User: The target is a TetR family transcriptional regulator from Actinomycetota: MATSPTDRPLGPTRLPPPADPPTGAAVTSERLLQAAHELLHERGGGAVSVSDLCTRAGANVAMVKYCFGSKDGLYDALVERVVGSFQADLAQLDELALPPRATMERHVGGIARNFLRFPYLSSLLNERLRRADPETVARLSEAFALPTRAWHARLLESGAAAGAFRQVDPTFFFFSVIGICEFLFSARSWLEQTFDERLSGDLVERFVAHTTRMVLDGIGPERPDVLGSR

The starting nanobody is: QLQLVESGGGLVQAGGSMRLSCAASGSISGYPMGWHRQAPGKQRELVAAIQDETTYYDDSVKGRFTISRDNTKNTVYLQMNSLKVEDTAVYYCARVEYKFGRPIYYWGQGTQVTVSS

The predicted pose of the binder on its target:
Amino acid sequence: MATSPTDRPLGPTRLPPPADPPTGAAVTSERLLQAAHELLHERGGGAVSVSDLCTRAGANVAMVKYCFGSKDGLYDALVERVVGSFQADLAQLDELALPPRATMERHVGGIARNFLRFPYLSSLLNERLRRADPETVARLSEAFALPTRAWHARLLESGAAAGAFRQVDPTFFFFSVIGICEFLFSARSWLEQTFDERLSGDLVERFVAHTTRMVLDGIGPERPDVLGSR
Amino acid sequence: QLQLVESGGGLVQAGGSMRLSCAASGSISGYPMGWHRQAPGKQRELVAAIQDETTYYDDSVKGRFTISRDNTKNTVYLQMNSLKVEDTAVYYCARVEYKFGRPIYYWGQGTQVTVSS
Repeated sequence: MATSPTDRPLGPTRLPPPADPPTGAAVTSERLLQAAHELLHERGGGAVSVSDLCTRAGANVAMVKYCFGSKDGLYDALVERVVGSFQADLAQLDELALPPRATMERHVGGIARNFLRFPYLSSLLNERLRRADPETVARLSEAFALPTRAWHARLLESGAAAGAFRQVDPTFFFFSVIGICEFLFSARSWLEQTFDERLSGDLVERFVAHTTRMVLDGIGPERPDVLGSR
Repeated sequence: QLQLVESGGGLVQAGGSMRLSCAASGSISGYPMGWHRQAPGKQRELVAAIQDETTYYDDSVKGRFTISRDNTKNTVYLQMNSLKVEDTAVYYCARVEYKFGRPIYYWGQGTQVTVSS
């Protein structure tokens, strides 16, 4: 094998496993979720018809309705699966017991790589959040936003106590670190069509290095010159 | 608390017919309802489902089984015709709700169907 992992073609992977064992019609629902993941990945988050989902999964429209209630319900379940895997990543990072700066460095890289693995995620999340339905917002908050911000708050506080970070608002940090890591993928057509860059492992590595440096420099200890200005 | 009670199971010869009933203690109107079955040593599988006017049947039972509902009696039925030995299983009724695309099943206790050759 003559190439590094960063040079390999970017294609769909298997959907991460559920956090808890599935029940009921679990075999059928897993086939539909995997089909949705594959099709959305192949189409860069573009439209996927119920007909295409059913053909890929070997299912029919009644199976979609029974397993998820609707296509929106299938996408909601897909989003929960993906963001649940992000929570598992945070738990694994905690187990490494690294210093705050090293933990943040790995976390920023992990965010960027997760948006590469699930390029459709921004589109699905933004579509549901744009509707501002309170139940949907509450579910996405419980599944992703609240536990992630809480994890950020703990890391930022421990890093500040250790002198590794300045005082940082965890709410603003949540939006900032996700936004800086995500926007390249949601604006992919500018990247590829306007700037003539191909979304590849090498590009993602350069992007991770860039964004990690910006984040760590931005949250690092305050410089004396800044504090001394009158 | 919602309770689902299946009835109508029993022993039947291959080629025979049987009708299962599922009586709910609360309303089934507007909820998806399904029949699942579990053979010994196998996982529970969806057999038939109904939501509003839309029905689903597993390929192994399509053309032989018919799901129906009577919302005024809060009852779901499974008509099983041309029964085969491989249809032998415990049959479970379910009412389904959805939270963010995740199905939540309310199960009955099940009724045994045994098809003899």

Where do they meet?

Model: Every structure and outcome here reflects a computed view of the interface, not an experiment. Numbering runs sequentially along each chain, without an antibody scheme.

The site is mostly helical. Target Y66 is surrounded by binder P32, H36, L46, A49, V96, Y98 and Y105. The binder's CDR2 loop lies against target A62 and M63, while F100 in CDR3 reaches a patch around target T136 and R139.

User: If the T55→L/Y98→D mutant were built, would it be expected to beat the starting design at binding?

Model: Probably not; it would fall far short. Binder Y98 lies along target residues 66 to 69 and hydrogen-bonds to the backbone of K65 and Y66, while binder T55 only grazes target A62. The mutant cannot be placed reliably. Losing the ring is the likelier cause, though the swaps come together.

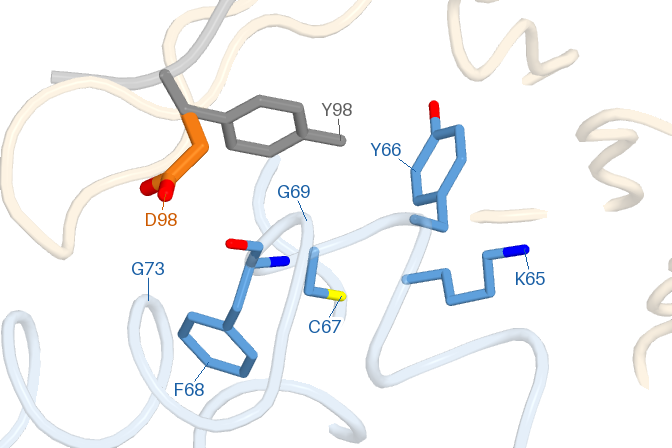
Y98→D beside target K65 to G69, with the old side chain gray, the new one orange and target residues blue. Dashes in these pictures mark polar contacts in a single prediction; the discussion ignores those that don't recur across predictions.

User: Rate V96→Y/G101→Y as positive, negative or null for predicted affinity.

Model: Strongly negative, most likely. Binder V96 rests against target Y66, and binder G101 skims target F68, G73 and A77. No dependable pose emerges, perhaps because one or both tyrosines lack room.

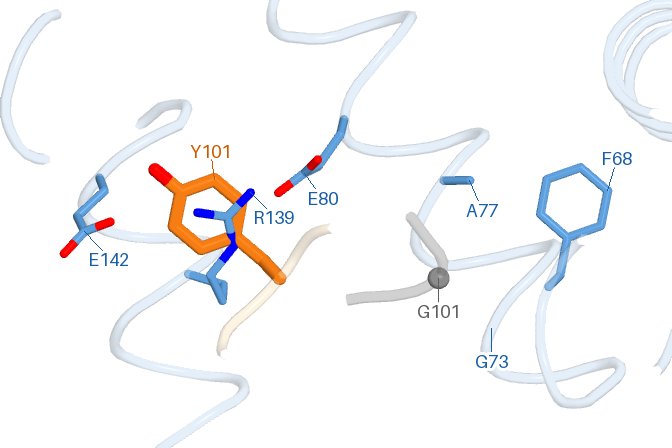
G101→Y laid onto the earlier pose, near target F68, G73, A77 and E80.

User: Would you expect P103→Y/Y105→H to help the binder engage?

Model: No, it should hinder engagement. Binder P103 hardly meets target C67, but binder Y105 contacts target G24 and Y66 and hydrogen-bonds to the A25 backbone. Histidine may not span that gap, though the mutant's placement is too uncertain to tell.

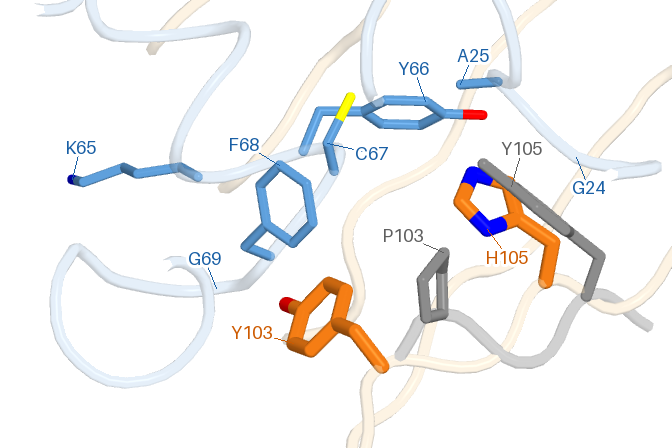
P103→Y/Y105→H near target G24, A25, Y66 and C67.

User: Does Y56→A/F100→N weaken predicted binding?

Model: No, it is predicted to strengthen it, making this the best design so far. Binder A56 sits against target A62, where the tyrosine leaned on M63. Binder N100 trades broad packing for hydrogen bonds to target T136 and, through backbone, R139. Framework residues 43 to 45 also gain contacts with target A26 and V27, although binder Y105 loses its hydrogen bond. A smaller residue 56 may let the nanobody settle differently, but either swap could be responsible.

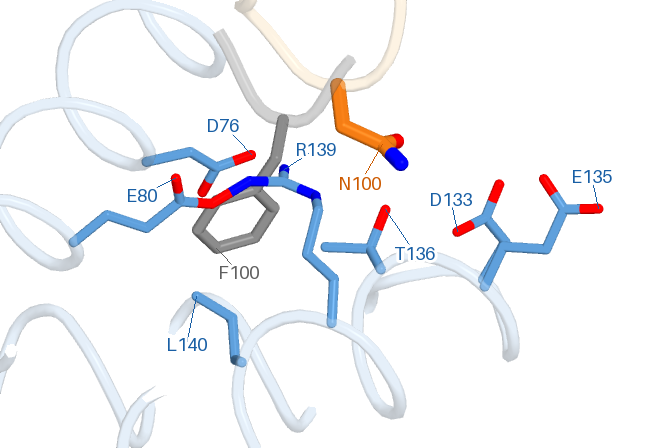
F100→N near target D76, E80, T136 and R139.

User: With those swaps kept, would G34→Y/P103→I beat the best design so far?

Model: Probably not; it is predicted to bind far less well. Binder G34 and P103 lightly brush target Y66 and C67, respectively, and the mutant has no credible pose. A ring replacing glycine could crowd the space that receives target Y66.

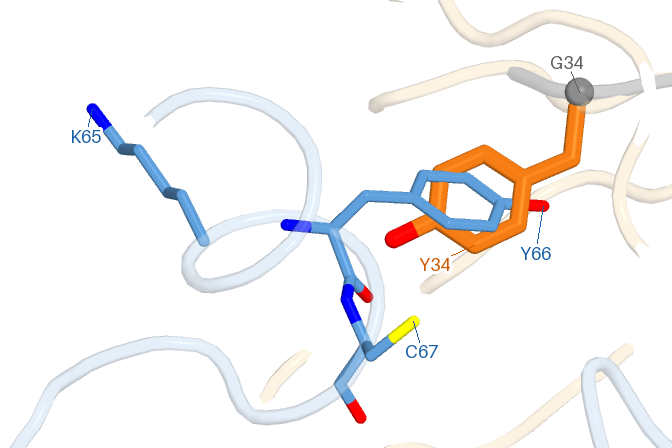
G34→Y laid onto the earlier pose, beside target K65, Y66 and C67.

User: How would you rate G34→Q/Y57→G for expected affinity?

Model: Very negative, most likely. Binder Y57 has only glancing contact with target N60 and M63, and no trustworthy complex shows what follows. Glutamine may crowd target Y66, or glycine may loosen the binder's CDR2.

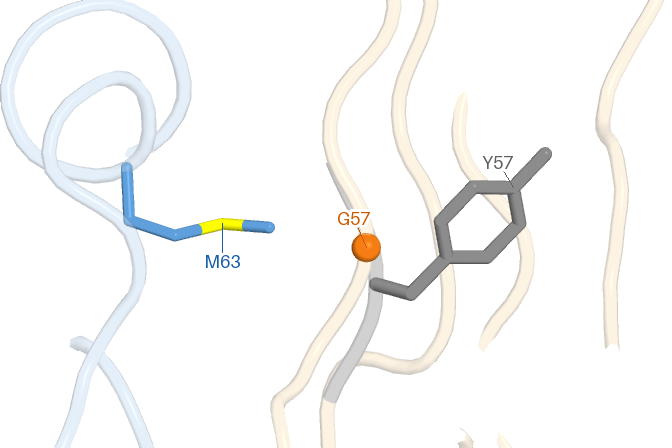
Y57→G beside target M63.

User: Should A56→K/Y105→M help engagement?

Model: No, it is expected to hinder it severely. Binder A56 fits against target A62, and binder Y105 against target G24 and Y66. The new contacts are unresolved, but lysine brings length and charge to a largely nonpolar spot, and methionine lacks a flat aromatic face.

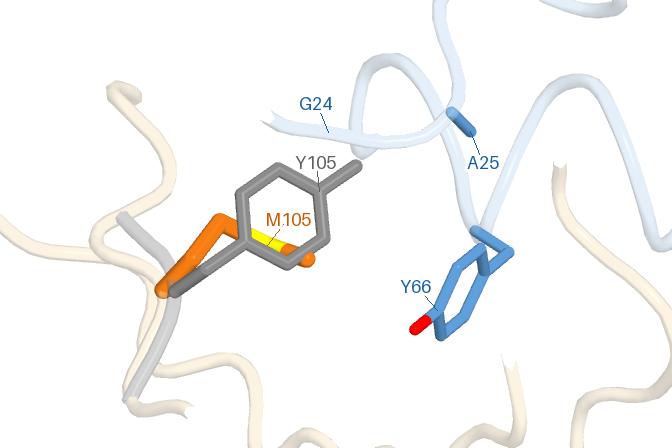
Y105→M laid onto the earlier pose, near target G24, A25 and Y66.

User: Does R102→D/Y105→F weaken modelled binding?

Model: Yes, in the prediction it does. Binder R102 makes little contact here; aspartate forms a salt bridge with target R139 but approaches the negative E80. Binder F105 keeps target Y66 and loses G24. Binder R44 also loses its backbone bond to target A26, and binder Y98 its packing against target Y66. The new bridge apparently cannot cover these costs.

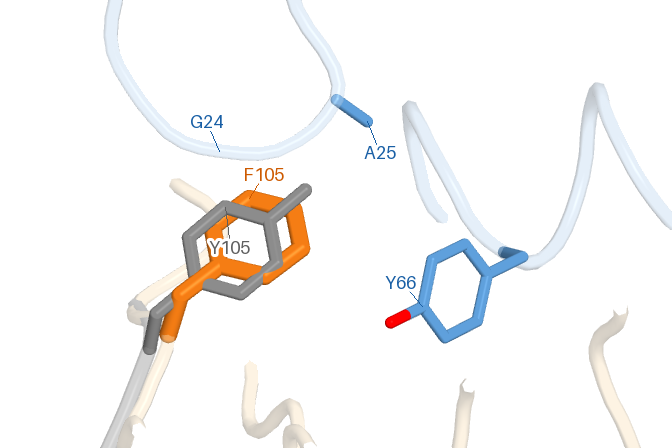
Y105→F near target G24, A25 and Y66.

User: If built, would G34→R/Y105→N outdo the best design so far?

Model: Probably not; it would trail by a wide margin. No convincing pose is found. Both positions border target Y66, so the pair plausibly crowds that ring with arginine while removing an aromatic neighbour.

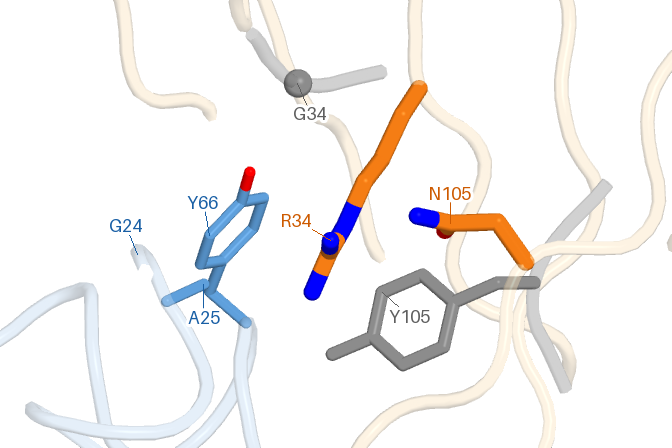
G34→R/Y105→N around target G24, A25 and Y66.

User: Is A56→L/A94→I positive, negative or null for computed affinity?

Model: Heavily negative, most likely. Binder A56 touches target A62, and binder A94 just reaches target Y66. The mutant's position is uncertain. Both swaps stay nonpolar, which points to size or shape as the problem.

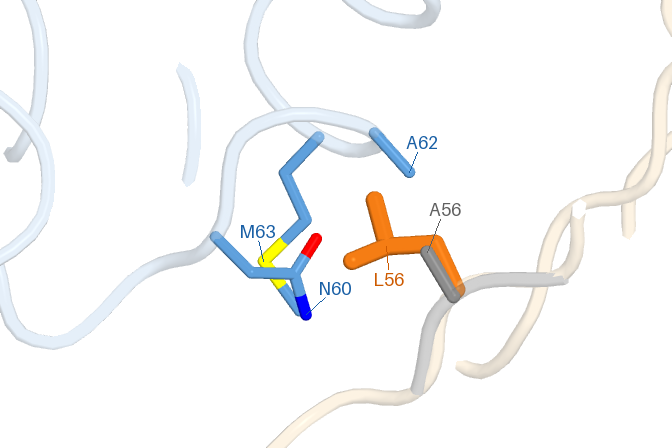
A56→L laid onto the earlier pose, near target N60, A62 and M63.

User: Would you expect Q51→A/N100→F to help engagement?

Model: Yes, it should help, and this becomes the best design so far. Binder residue 51 still contacts target K65 as alanine. The restored F100 exchanges asparagine's hydrogen bonds for packing against target E135, T136 and R139. Binder H36 and L46 gain contacts while residues 43 to 45 lose theirs. This design differs from the start only by Q51→A/Y56→A, so those alanines together improve predicted binding without N100.

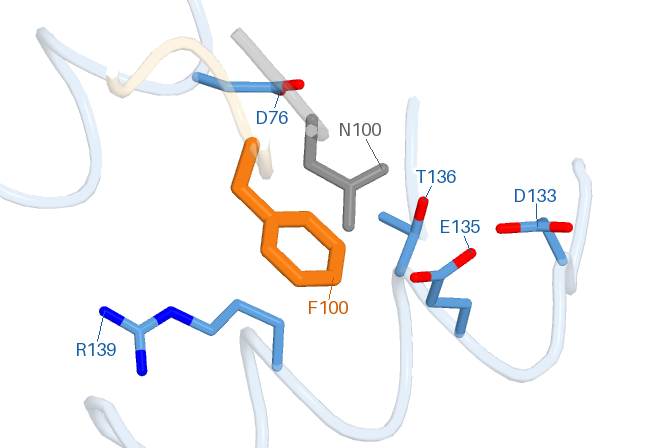
N100→F near target E135, T136 and R139.

User: On that background, is V96→Y/R102→N expected to weaken binding?

Model: Yes, predicted binding drops sharply. Binder V96 touches target Y66, and binder R102 now forms a salt bridge with target E80, though close to the positive R139. Asparagine cannot keep that bridge, and the mutant has no reliable pose. Both mutants carrying Y96 fare badly, suggesting that the ring is too large.

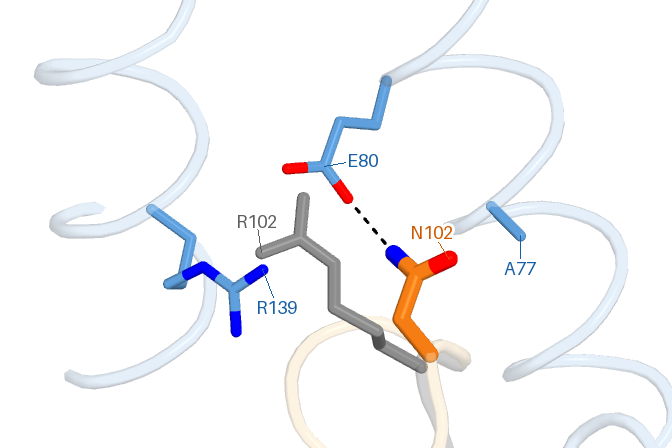
R102→N near target A77, E80 and R139.

User: Would an R102→F/Y105→L mutant be predicted to bind better than the best design so far?

Model: No; it is expected to fall far behind. Binder F102 lies against target R139 but gives up the bridge to E80. Binder L105 scarcely reaches target Y66, whereas tyrosine contacts G24, A25 and Y66. Either loss could matter.

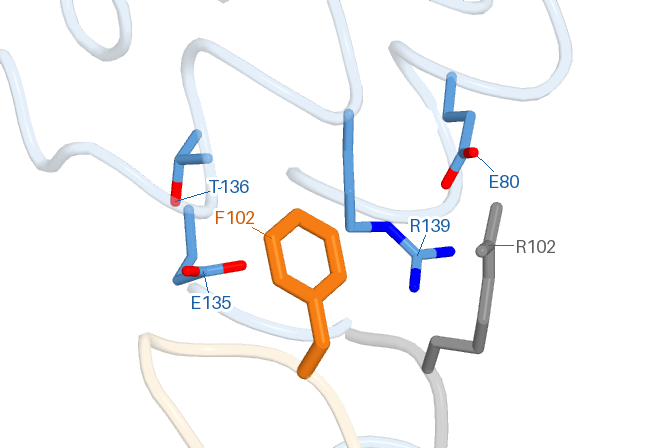
R102→F with the old binder laid onto the new pose, near target E80 and R139.

User: Rate T54→D/Y98→H for predicted affinity.

Model: Positive, most likely, and both swaps carry forward. Binder T54 only skims target V61 and A62; aspartate sits against both and forms a salt bridge with target K65. Binder H98 keeps the tyrosine's packing and extends its hydrogen bonding to the target backbone from K65 through G69. A compact polar ring seems to suit this helix end, though the charge pair may contribute too. The gain comes despite binder Y105 and W107 losing contact with target G24, and Y105 its bond to target A25.

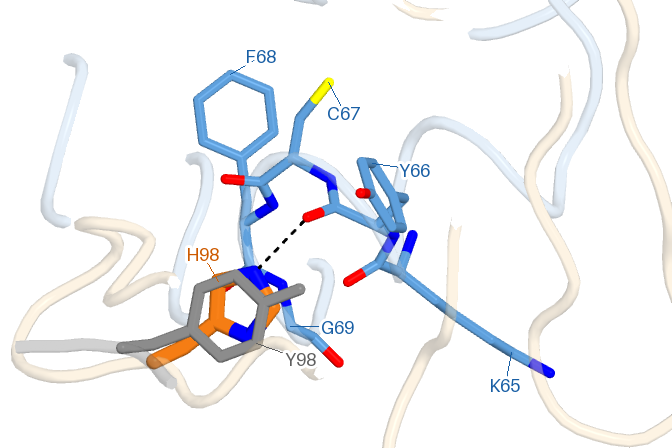
Y98→H beside target K65, Y66, C67, F68 and G69.

User: Do you expect V96→L/K99→Q to help the binder engage?

Model: No, predicted engagement seems unaffected, so neither swap is kept. Leucine meets target Y66 as valine does, although binder H98 and Y105 stop packing there. Glutamine loses the salt bridge to target E135, which appears dispensable unless leucine compensates.

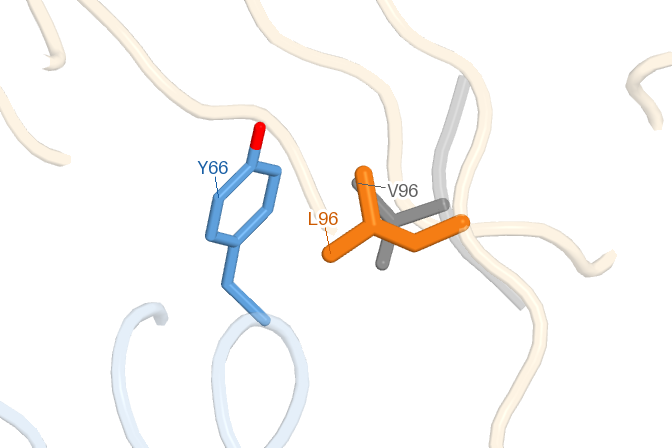
V96→L beside target Y66.

User: Does K99→S/F100→W weaken predicted binding?

Model: No, modelled binding looks unaffected, and the best design so far stands. Serine also drops the bridge to target E135. Tryptophan keeps target T136 and R139 and adds D76, R128 and L140, while binder H98 loses its packing against target Y66. These changes may cancel, or each may matter little.

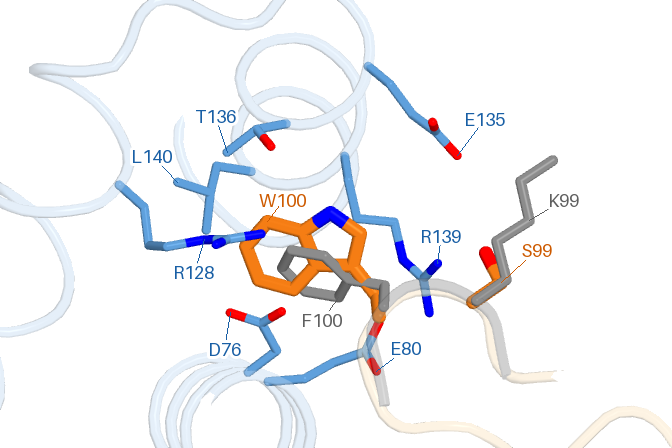
K99→S/F100→W near target R128, E135, T136 and R139.

User: Which design comes out best overall?

Model: The one carrying Q51→A/T54→D/Y56→A/Y98→H: QLQLVESGGGLVQAGGSMRLSCAASGSISGYPMGWHRQAPGKQRELVAAIADEDTAYDDSVKGRFTISRDNTKNTVYLQMNSLKVEDTAVYYCARVEHKFGRPIYYWGQGTQVTVSS

It is predicted to bind far better than the start, with moderate confidence in its interface.

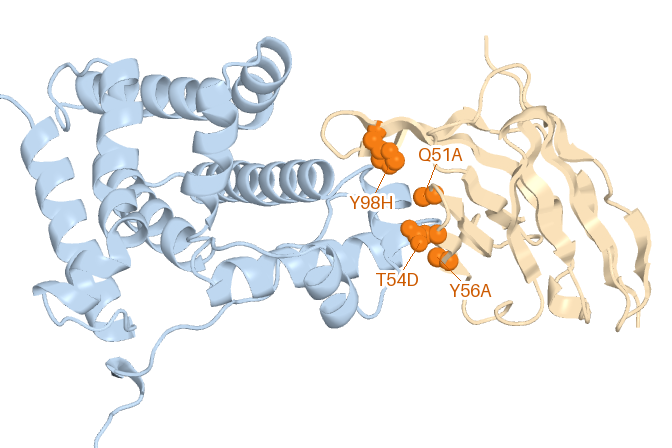
The whole final complex, with the target pale blue, the binder pale orange and side chains that differ from the start as orange spheres.

User: What does this target want from a binder?

Model: The predictions favor a snug pocket for target Y66, lined by binder P32, L46, A49, V96, H98 and Y105, with a hydrogen bond from H36. Nearby, they favor histidine at binder position 98 to bond with the target backbone, aspartates at 52 and 54 to pair with target K65, and alanines at 51 and 56. The patch around target T136 and R139 seems more forgiving, accepting phenylalanine or tryptophan at binder position 100.

Because the swaps come in pairs, rules for single positions are inferences. Still, the predictions argue against enlarging binder G34, putting tyrosine at 96 or aspartate at 98, and placing lysine or leucine at 56. They also favor keeping binder Y105, since every mutant that replaces it fares worse.